# A nanobody against ribosomal protein uS15

The target is small ribosomal subunit protein uS15, an RNA-binding component of the ribosome.

Target sequence: MSITAERKQELITEYATKAGDTGSPEVQVAVLSERISNLTNHFKSHKKDNHSRRGLLKMVSQRRRLLDYLKEVNHSRYQVLIEKLGLRR

Starting nanobody: DVQLVESGGGSVQAGGSLRLSCAASGRFDSILDMAWFRQAPGKEREFVVAIIIEVGVPSYADSVKGRFTISVDNAKDTVYLQMNSLKPEDTAVYYCAAILVDDDDLDEYKYWGLGTQVTVSS

In silico complex, binder last:
């Protein structure tokens, strides 16, 4: 599911942990969350795309692994991130 | 690991309804995807429906679209299958299955219940 370059830059700017951060768990989870939301909305109107369902499952798995990692290594950053994204455990 | 227990099976007349439950014990919060499969006597096990738990995105087999609805109750660690407009062809043992976040292969269901019998008489 696509995300515009402008939107991706907004997410990088908002979730960067420091200047130049394009790859931290926070940034990766934010970008994944946008892509997951877009693809989830697509399925509400196009329920027959089984190939995209596997992609959605993989993105959800990747986000969970990143969140679990962040929770393990820095609980405070994890809590800030899930609150900012509106995610719950 | 996780244990899956199906319930709610039984006998109904054609056109009737049943609601199956799949209760998960253990690691429900680690489940990415839950599915129902069914197996009629003398036939191969067939896919019925799956749902990506965290986002609530279901995918139905063509044979059950419009008649079956899957839902999730996170408070009870349970997935439901509401089966309406049942046909004799729906007669089978129904199995609940799951994929967890830490599974090596997201294309294979490794966790299965023992099944619950559904019988639809004409």
């Amino acid at each position: 599911m696509s995300i515009t370059a402008e939107r991706k830059q907004e997410l990088i700017t908002e979730y960067a942990t420091k200047a130049g951060d394009t790859g931290s768990p926070e940034v990766q989870v934010a970008v994944l969350s946008e892509r997951i939301s877009n693809l989830t909305n697509h399925f509400k109107s196009h329920k027959k795309d089984n190939h995209s369902r596997r992609g959605l499952l993989k993105m959800v798995s990747q986000r969970r692994r990143l969140l679990d990692y962040l929770k393990e290594v820095n609980h405070s950053r994890y809590q800030v991130l899930i609150e900012k994204l509106g995610l719950r455990r | 690991d996780v244990q899956l227990v199906e319930s709610g099976g039984g006998s109904v007349q054609a056109g009737g309804s049943l609601r199956l439950s799949c209760a998960a014990s253990g690691r429900f919060d680690s489940i990415l995807d839950m599915a129902w499969f069914r197996q009629a006597p003398g036939k191969e096990r067939e896919f019925v429906v799956a749902i990506i738990i965290e986002v609530g995105v279901p995918s139905y087999a063509d044979s059950v679209k419009g008649r079956f609805t899957i839902s999730v109750d996170n408070a009870k660690d349970t997935v439901y299958l509401q089966m309406n407009s049942l046909k004799p062809e729906d007669t089978a043992v129904y199995y609940c299955a799951a994929i967890l976040v830490d599974d090596d292969d997201l294309d294979e269901y490794k966790y299965w219940g023992l099944g619950t019998q559904v019988t639809v008489s004409s």

Residues are numbered sequentially along each chain, not by an antibody scheme. All structures and outcomes here come from computer models and have not been checked by experiment.

The starting design lies across a helical face of the target. The binder's Leu32 (CDR1), Ile52 and Val57 (CDR2) and Leu106 (CDR3) cover a largely nonpolar strip that includes the target's Phe43, Leu56, Leu57 and Val60. Around it, the binder's Asp33, Glu54 and Asp107 form salt bridges with target arginines. Each mutant carries two binder edits and is compared with the baseline, the best design so far.

## CDR1 and the target's Leu57

The first mutant changes Leu32 to Ile and Leu106 to Ile. Leu32 rests on the target's Leu57, Val60 and Ser61, and Leu106 on its Leu57 and Lys58. Predicted binding is about the same, and the baseline stays. Ile106 keeps both partners, while Ile32 gives up Val60, which the binder's Ile52 picks up. Both sites seem to accept a differently branched aliphatic side chain of equal size.

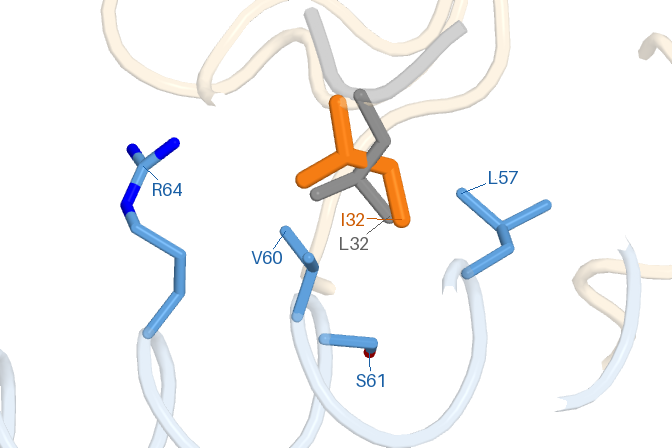
Leu32 to Ile beside the target's Leu57, Val60, Ser61 and Arg64, with the old side chain gray, the new one orange and target residues blue. These views use one predicted model apiece and draw its polar contacts as dashes; a bond that most other predictions lack is treated as absent in the text.

Next come Asp29 to Asn and Leu32 to His. Asp29 has a backbone hydrogen bond with the target's Arg64, close to the patch under Leu32. Computed binding goes down sharply, and the model cannot place the binder reliably. A polar ring may suit that patch poorly, though losing a negative charge near an arginine could also matter.

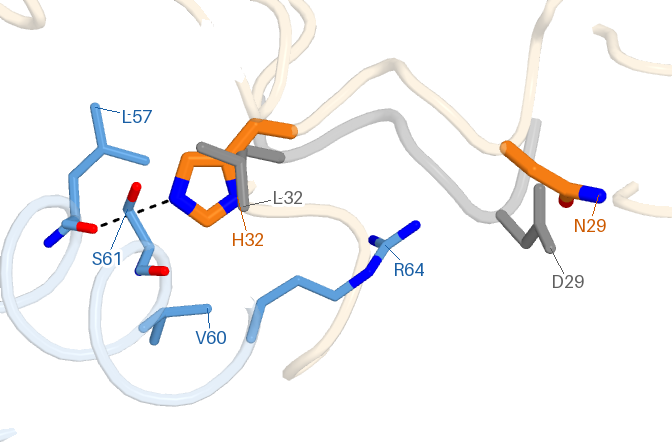
Leu32 to His and Asp29 to Asn, with the target's Leu57, Val60, Ser61 and Arg64.

Leu32 to Tyr alters the same contact, alongside Ile51 to Leu at a CDR2 residue that only grazes the target's Arg53. This pair is expected to hurt badly. No dependable complex emerges, so there are no contacts to explain it. One possibility is that position 32 has too little room for a ring.

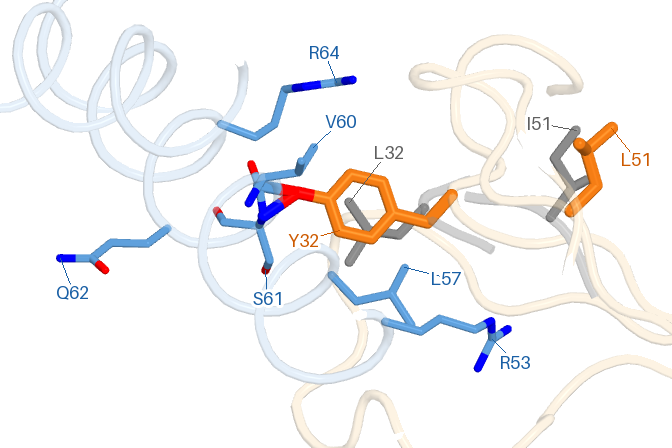
Leu32 to Tyr and Ile51 to Leu, with the target's Arg53, Leu57, Val60, Ser61 and Arg64.

## The charged rim

Ser30 to Arg and Pro58 to Asp change two outlying residues: Ser30 in CDR1 brushes the target's Arg64, and Pro58 in CDR2 has no stable partner. Predicted binding is stronger, and this mutant becomes the baseline. Arg30 forms a salt bridge with the target's Asp68, despite lying near the like-charged Arg64, and Asp58 forms one with Lys47 in a target loop. Charge pairing at the edges plausibly explains the gain, though the two contributions cannot be separated.

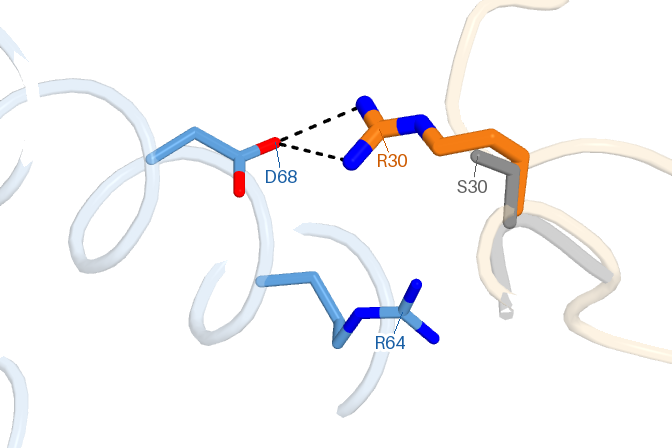
Ser30 to Arg, with the target's Arg64 and Asp68.

Asp58 to Arg reverses the charge facing the target's Lys47. It comes with Asp103 to Tyr, at a CDR3 residue with a backbone hydrogen bond to the target's Arg65. Computed binding holds roughly level, so the baseline stands. Tyr103 keeps the hydrogen bond, which needs no particular side chain, while Arg58 has no lasting contact. The Lys47 bridge may be dispensable, or small packing gains by the binder's Ser59 and Leu106 may offset its loss.

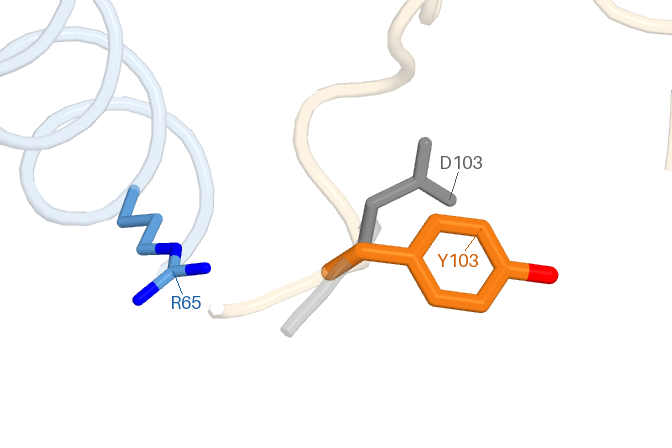
Asp103 to Tyr, with the target's Arg65.

The following mutant combines Ile51 to Met, at the edge of the target's Arg53, with Asp107 to Gly, at the CDR3 salt bridge to its Arg54. By the score it is about equal to the baseline, which is kept. Met51 remains marginal, and Gly107 loses hold of the target. This bridge appears to add little, perhaps because water competes for both charges.

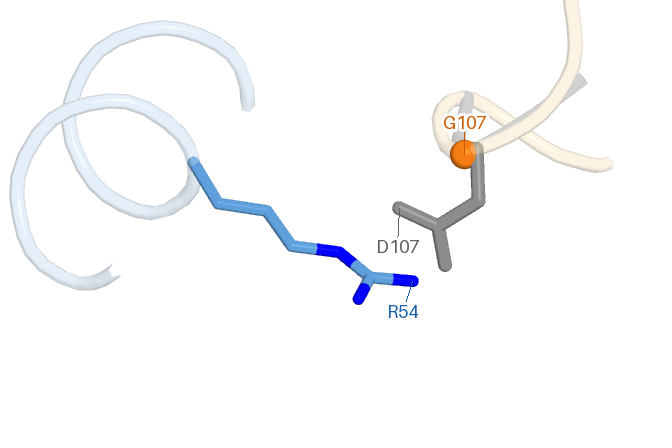
Asp107 to Gly, with the target's Arg54.

## The nonpolar strip and the helix around Arg64

Leu32 to Tyr returns, now with Val57 to Gln. In this baseline Leu32 touches the target's Leu57 and Ser61, and Val57 lies against its Thr40, Phe43 and Leu56. Predicted binding is far weaker, with no trustworthy docking. A polar glutamine may fit poorly against Phe43. Still, all three mutants with a ring at position 32 fare this way, which suggests that the site needs a compact aliphatic group.

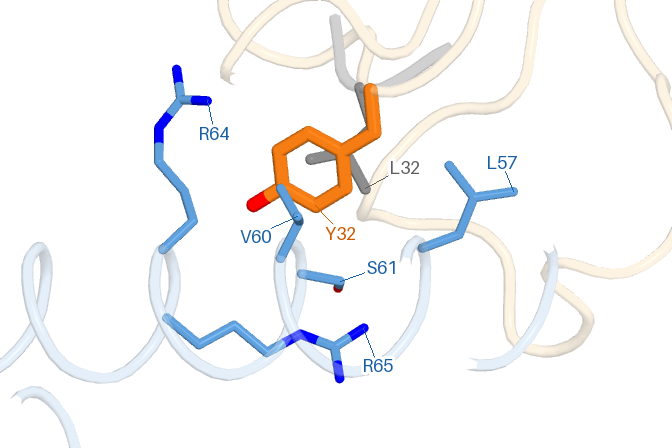
Leu32 to Tyr, with the target's Leu57, Val60, Ser61, Arg64 and Arg65.

Ile52 to Leu is paired with Val101 to Gly. Ile52 sits centrally on the target's Arg53, Leu56 and Leu57, while Val101 in CDR3 leans on its Arg64 and has a backbone hydrogen bond with Arg65. The edits are predicted to weaken binding greatly. Leu52 loses Arg53 and Gly101 hardly reaches the target, and new CDR1 contacts with Arg64 do not compensate. Both branched side chains may matter for fit, and glycine could also loosen CDR3.

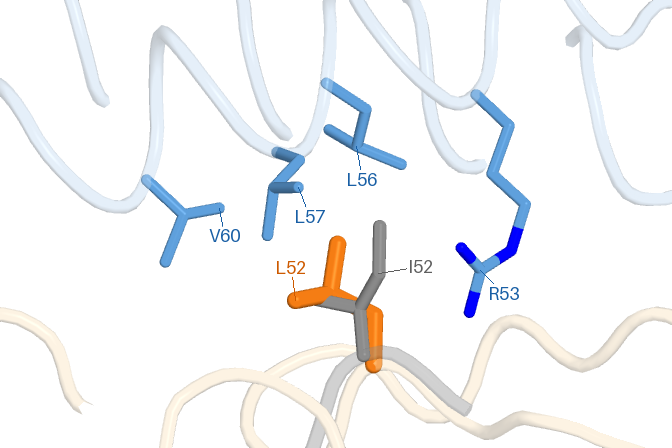
Ile52 to Leu, with the target's Arg53, Leu56, Leu57 and Val60.

Val101 to Trp enlarges the residue on the target's Arg64, while Leu106 to Gln puts an amide where leucine meets its Lys58. The mutant is inferior by the score. Trp101 spreads over the target's Ser61, Arg64, Arg65 and Asp68, and Gln106 touches Leu57 and hydrogen bonds to Ser61. However, the binder's Arg30 loses its bridge to Asp68. The large ring may displace that arginine, so added contact need not mean a better interface.

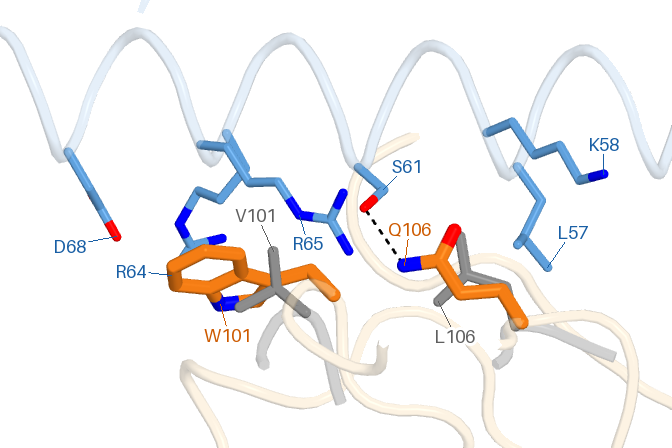
Val101 to Trp and Leu106 to Gln, with the target's Leu57, Lys58, Ser61, Arg64, Arg65 and Asp68.

Asp29 to Gly and Glu54 to Met remove two acids. Asp29 has its backbone bond to the target's Arg64, and Glu54 in CDR2 lies over its Val60 and pairs with Arg63. Computed binding goes down. Gly29 preserves the backbone bond, but Met54 loses the salt bridge and only skims Val60. Glutamate probably suits this spot because its carbons cover the valine while its charge reaches the arginine, although Gly29 may share the blame.

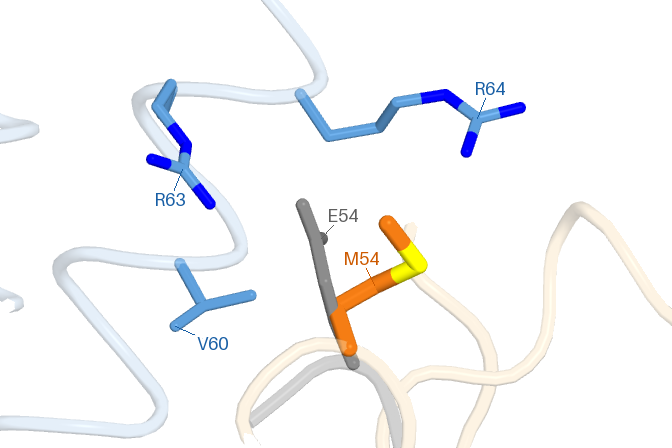
Glu54 to Met, with the target's Val60, Arg63 and Arg64.

Val101 to Glu and Asp107 to Lys change the CDR3 residues facing the target's Arg64 and Arg54, respectively. Together they are expected to hurt. Glu101 gains a salt bridge with Arg64 but also approaches the target's acidic Asp68, and Lys107 lies against the positive Arg54. The binder's Asp103 also loses its backbone bond to Arg65. Repulsion at either site could outweigh the new bridge.

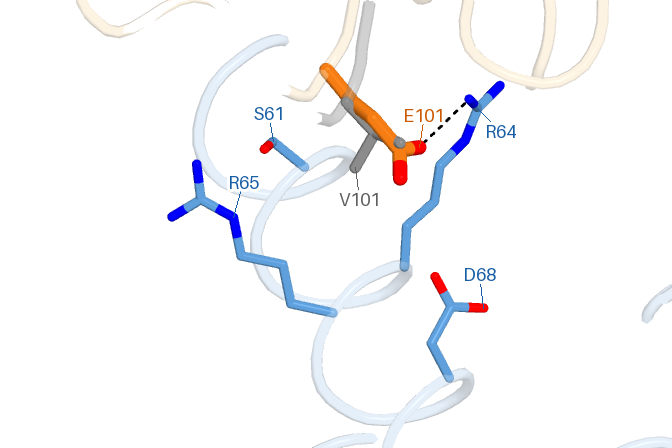
Val101 to Glu, with the target's Ser61, Arg64, Arg65 and Asp68.

Ile31 to Thr, at a CDR1 residue with no persistent contact, accompanies Val101 to Tyr, beside the target's Arg64 and Arg65. Predicted binding is weaker. Thr31 stays out of the interface, while Tyr101 covers the target's Ser61, Arg64 and Asp68 and hydrogen bonds to Asp68. The binder's Val55 slips off the target's Leu56. The contacts give no clear cause, though a bulky residue at 101 may shift how the binder sits.

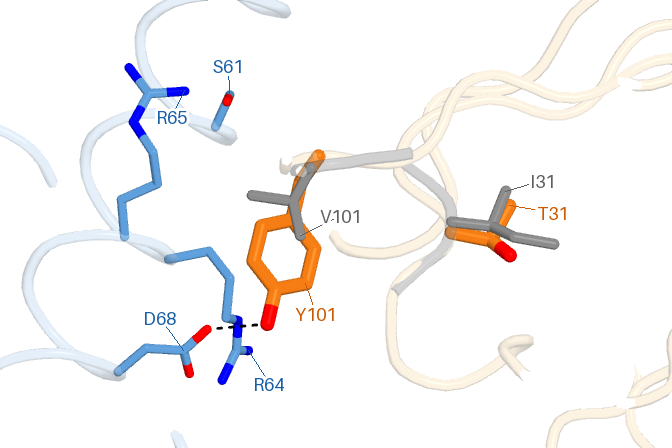
Val101 to Tyr and Ile31 to Thr, with the target's Ser61, Arg64, Arg65 and Asp68.

Ile52 to Tyr changes the residue on the target's Arg53, Leu56 and Leu57, and Asp107 to Glu lengthens the acid paired with its Arg54. Computed binding falls steeply, and the model finds no reliable arrangement. Since position 107 tolerates even glycine, the likelier cause is a tyrosine crowding the centre of the interface.

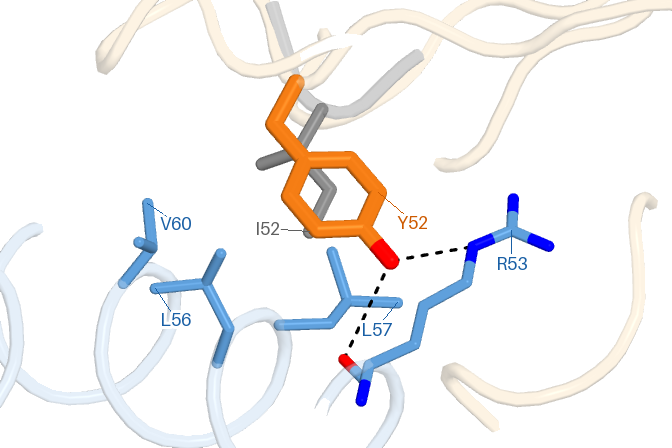
Ile52 to Tyr, with the target's Arg53, Leu56, Leu57 and Val60.

## The CDR2 tip and the flanking loops

Arg30 to Tyr replaces the partner of the target's Asp68, and Val57 to Thr adds a hydroxyl to the residue on its Thr40, Phe43 and Leu56. The pair is predicted to weaken binding. Tyr30 makes only glancing contact with Arg64 and Asp68, Thr57 loses Thr40, and the binder's Val55 leaves Leu56. Either the missing salt bridge or the added polarity on a nonpolar patch could account for the drop.

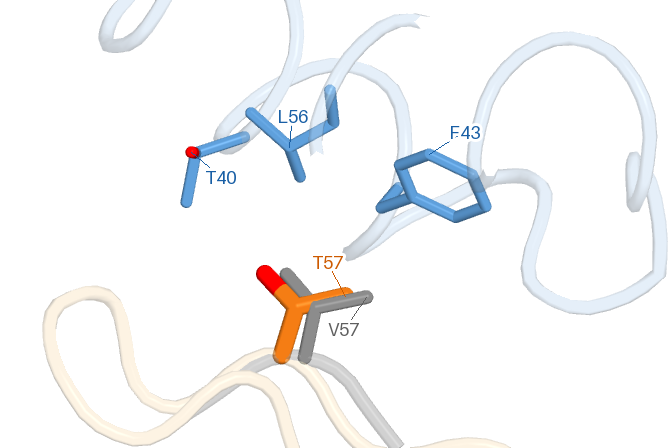
Val57 to Thr, with the target's Thr40, Phe43 and Leu56.

Another mutant makes the edits Met34 to Leu and Val55 to Leu. Met34 in CDR1 has no regular target contact, and Val55 in CDR2 touches the target's Leu56. Computed binding goes up, and both edits enter the baseline. Leu55 reaches the target's Ile36 and Val60 as well as Leu56, while the binder's Val57 gives up Thr40 and Leu56. The binder's Asp58 and Val101 gain backbone bonds to the target's Lys47 and Ser61, respectively. The longer side chain probably fills the nonpolar patch better, although Leu34, still away from the target, could help indirectly.

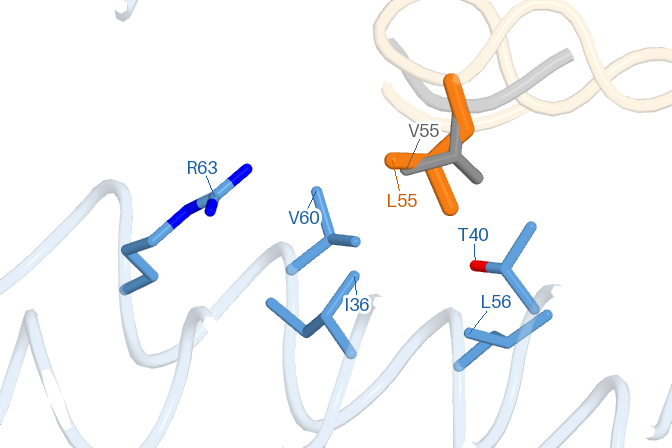
Val55 to Leu, with the target's Ile36, Thr40, Leu56, Val60 and Arg63.

Val101 to Ser and Leu106 to Asp make CDR3 more polar. Val101 now contacts the target's Ser61, Arg64 and Arg65, and Leu106 rests on its Lys58. By the score this mutant is far inferior. Ser101 hydrogen bonds to Arg64 but loses the packing and both backbone bonds, and Asp106 forms no bridge with Lys58. The binder's Asp29 also loses a salt bridge to Arg64, which Glu54 takes up. The carbon stems of these basic target residues seem to favor nonpolar partners.

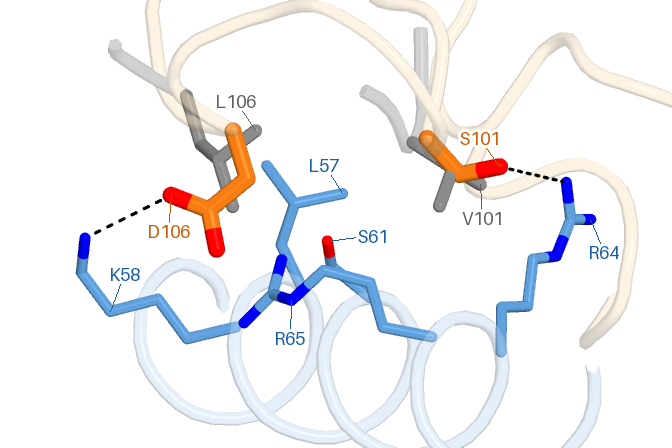
Val101 to Ser and Leu106 to Asp, with the target's Leu57, Lys58, Ser61, Arg64 and Arg65.

Ile51 to Gln, on the fringe of the target's Arg53, comes with Leu55 to Ile, on its Ile36, Leu56 and Val60. Predicted binding is weaker, so the baseline remains. Both new residues keep the same partners, although the binder's Asp58 loses its bridge to the target's Lys47. That bridge seems dispensable in an earlier mutant, so the contacts leave the drop largely unexplained.

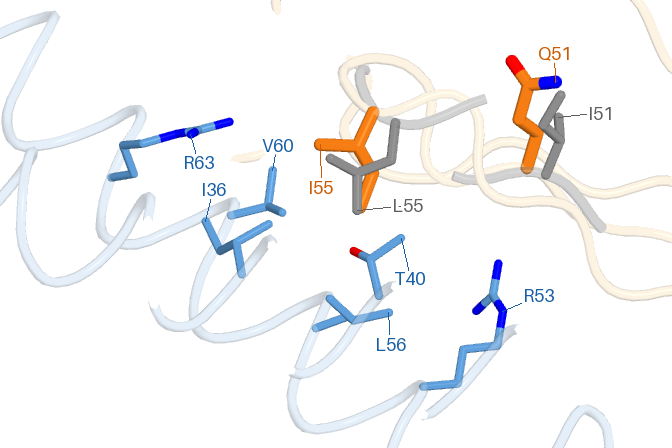
Leu55 to Ile and Ile51 to Gln, with the target's Ile36, Thr40, Arg53, Leu56, Val60 and Arg63.

## The resulting interface

The best design carries Ser30 to Arg, Met34 to Leu, Val55 to Leu and Pro58 to Asp. Its predicted binding is far stronger than that of the starting design, and its interface is modelled with confidence.

Final nanobody: DVQLVESGGGSVQAGGSLRLSCAASGRFDRILDLAWFRQAPGKEREFVVAIIIELGVDSYADSVKGRFTISVDNAKDTVYLQMNSLKPEDTAVYYCAAILVDDDDLDEYKYWGLGTQVTVSS

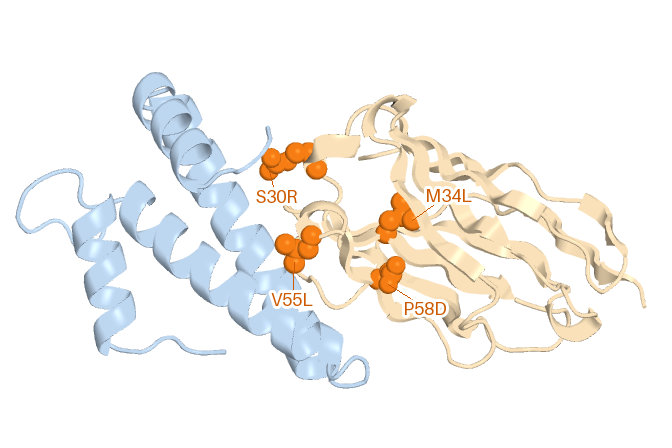
The whole final complex, with the target pale blue, the binder pale orange and the side chains that differ from the start as orange spheres.

Because edits come in pairs, preferences at single positions are inferences. The predictions favor an aliphatic core on the target's Ile36, Phe43, Leu56, Leu57 and Val60: in the binder, leucine or isoleucine at 32, isoleucine at 52, leucine at 55 and valine at 57. In CDR3 they favor valine at 101, against the target's Arg64, and leucine or isoleucine at 106, against its Lys58. Mutants with any of five replacements at 101, from glycine to tryptophan, all score lower.

Around that core, the predictions favor complementary charges, chiefly the binder's Glu54 with the target's Arg63 and the binder's Arg30 with its Asp68. The binder's Asp29 and Asp33 also pair with target arginines, though Asp33 is never varied, and the bridges from Asp58 and Asp107 look more optional. The changes to avoid, on this computed evidence, are rings at binder positions 32, 52 and 101, polar groups at 57 and 106, and a positive charge facing the target's Arg54.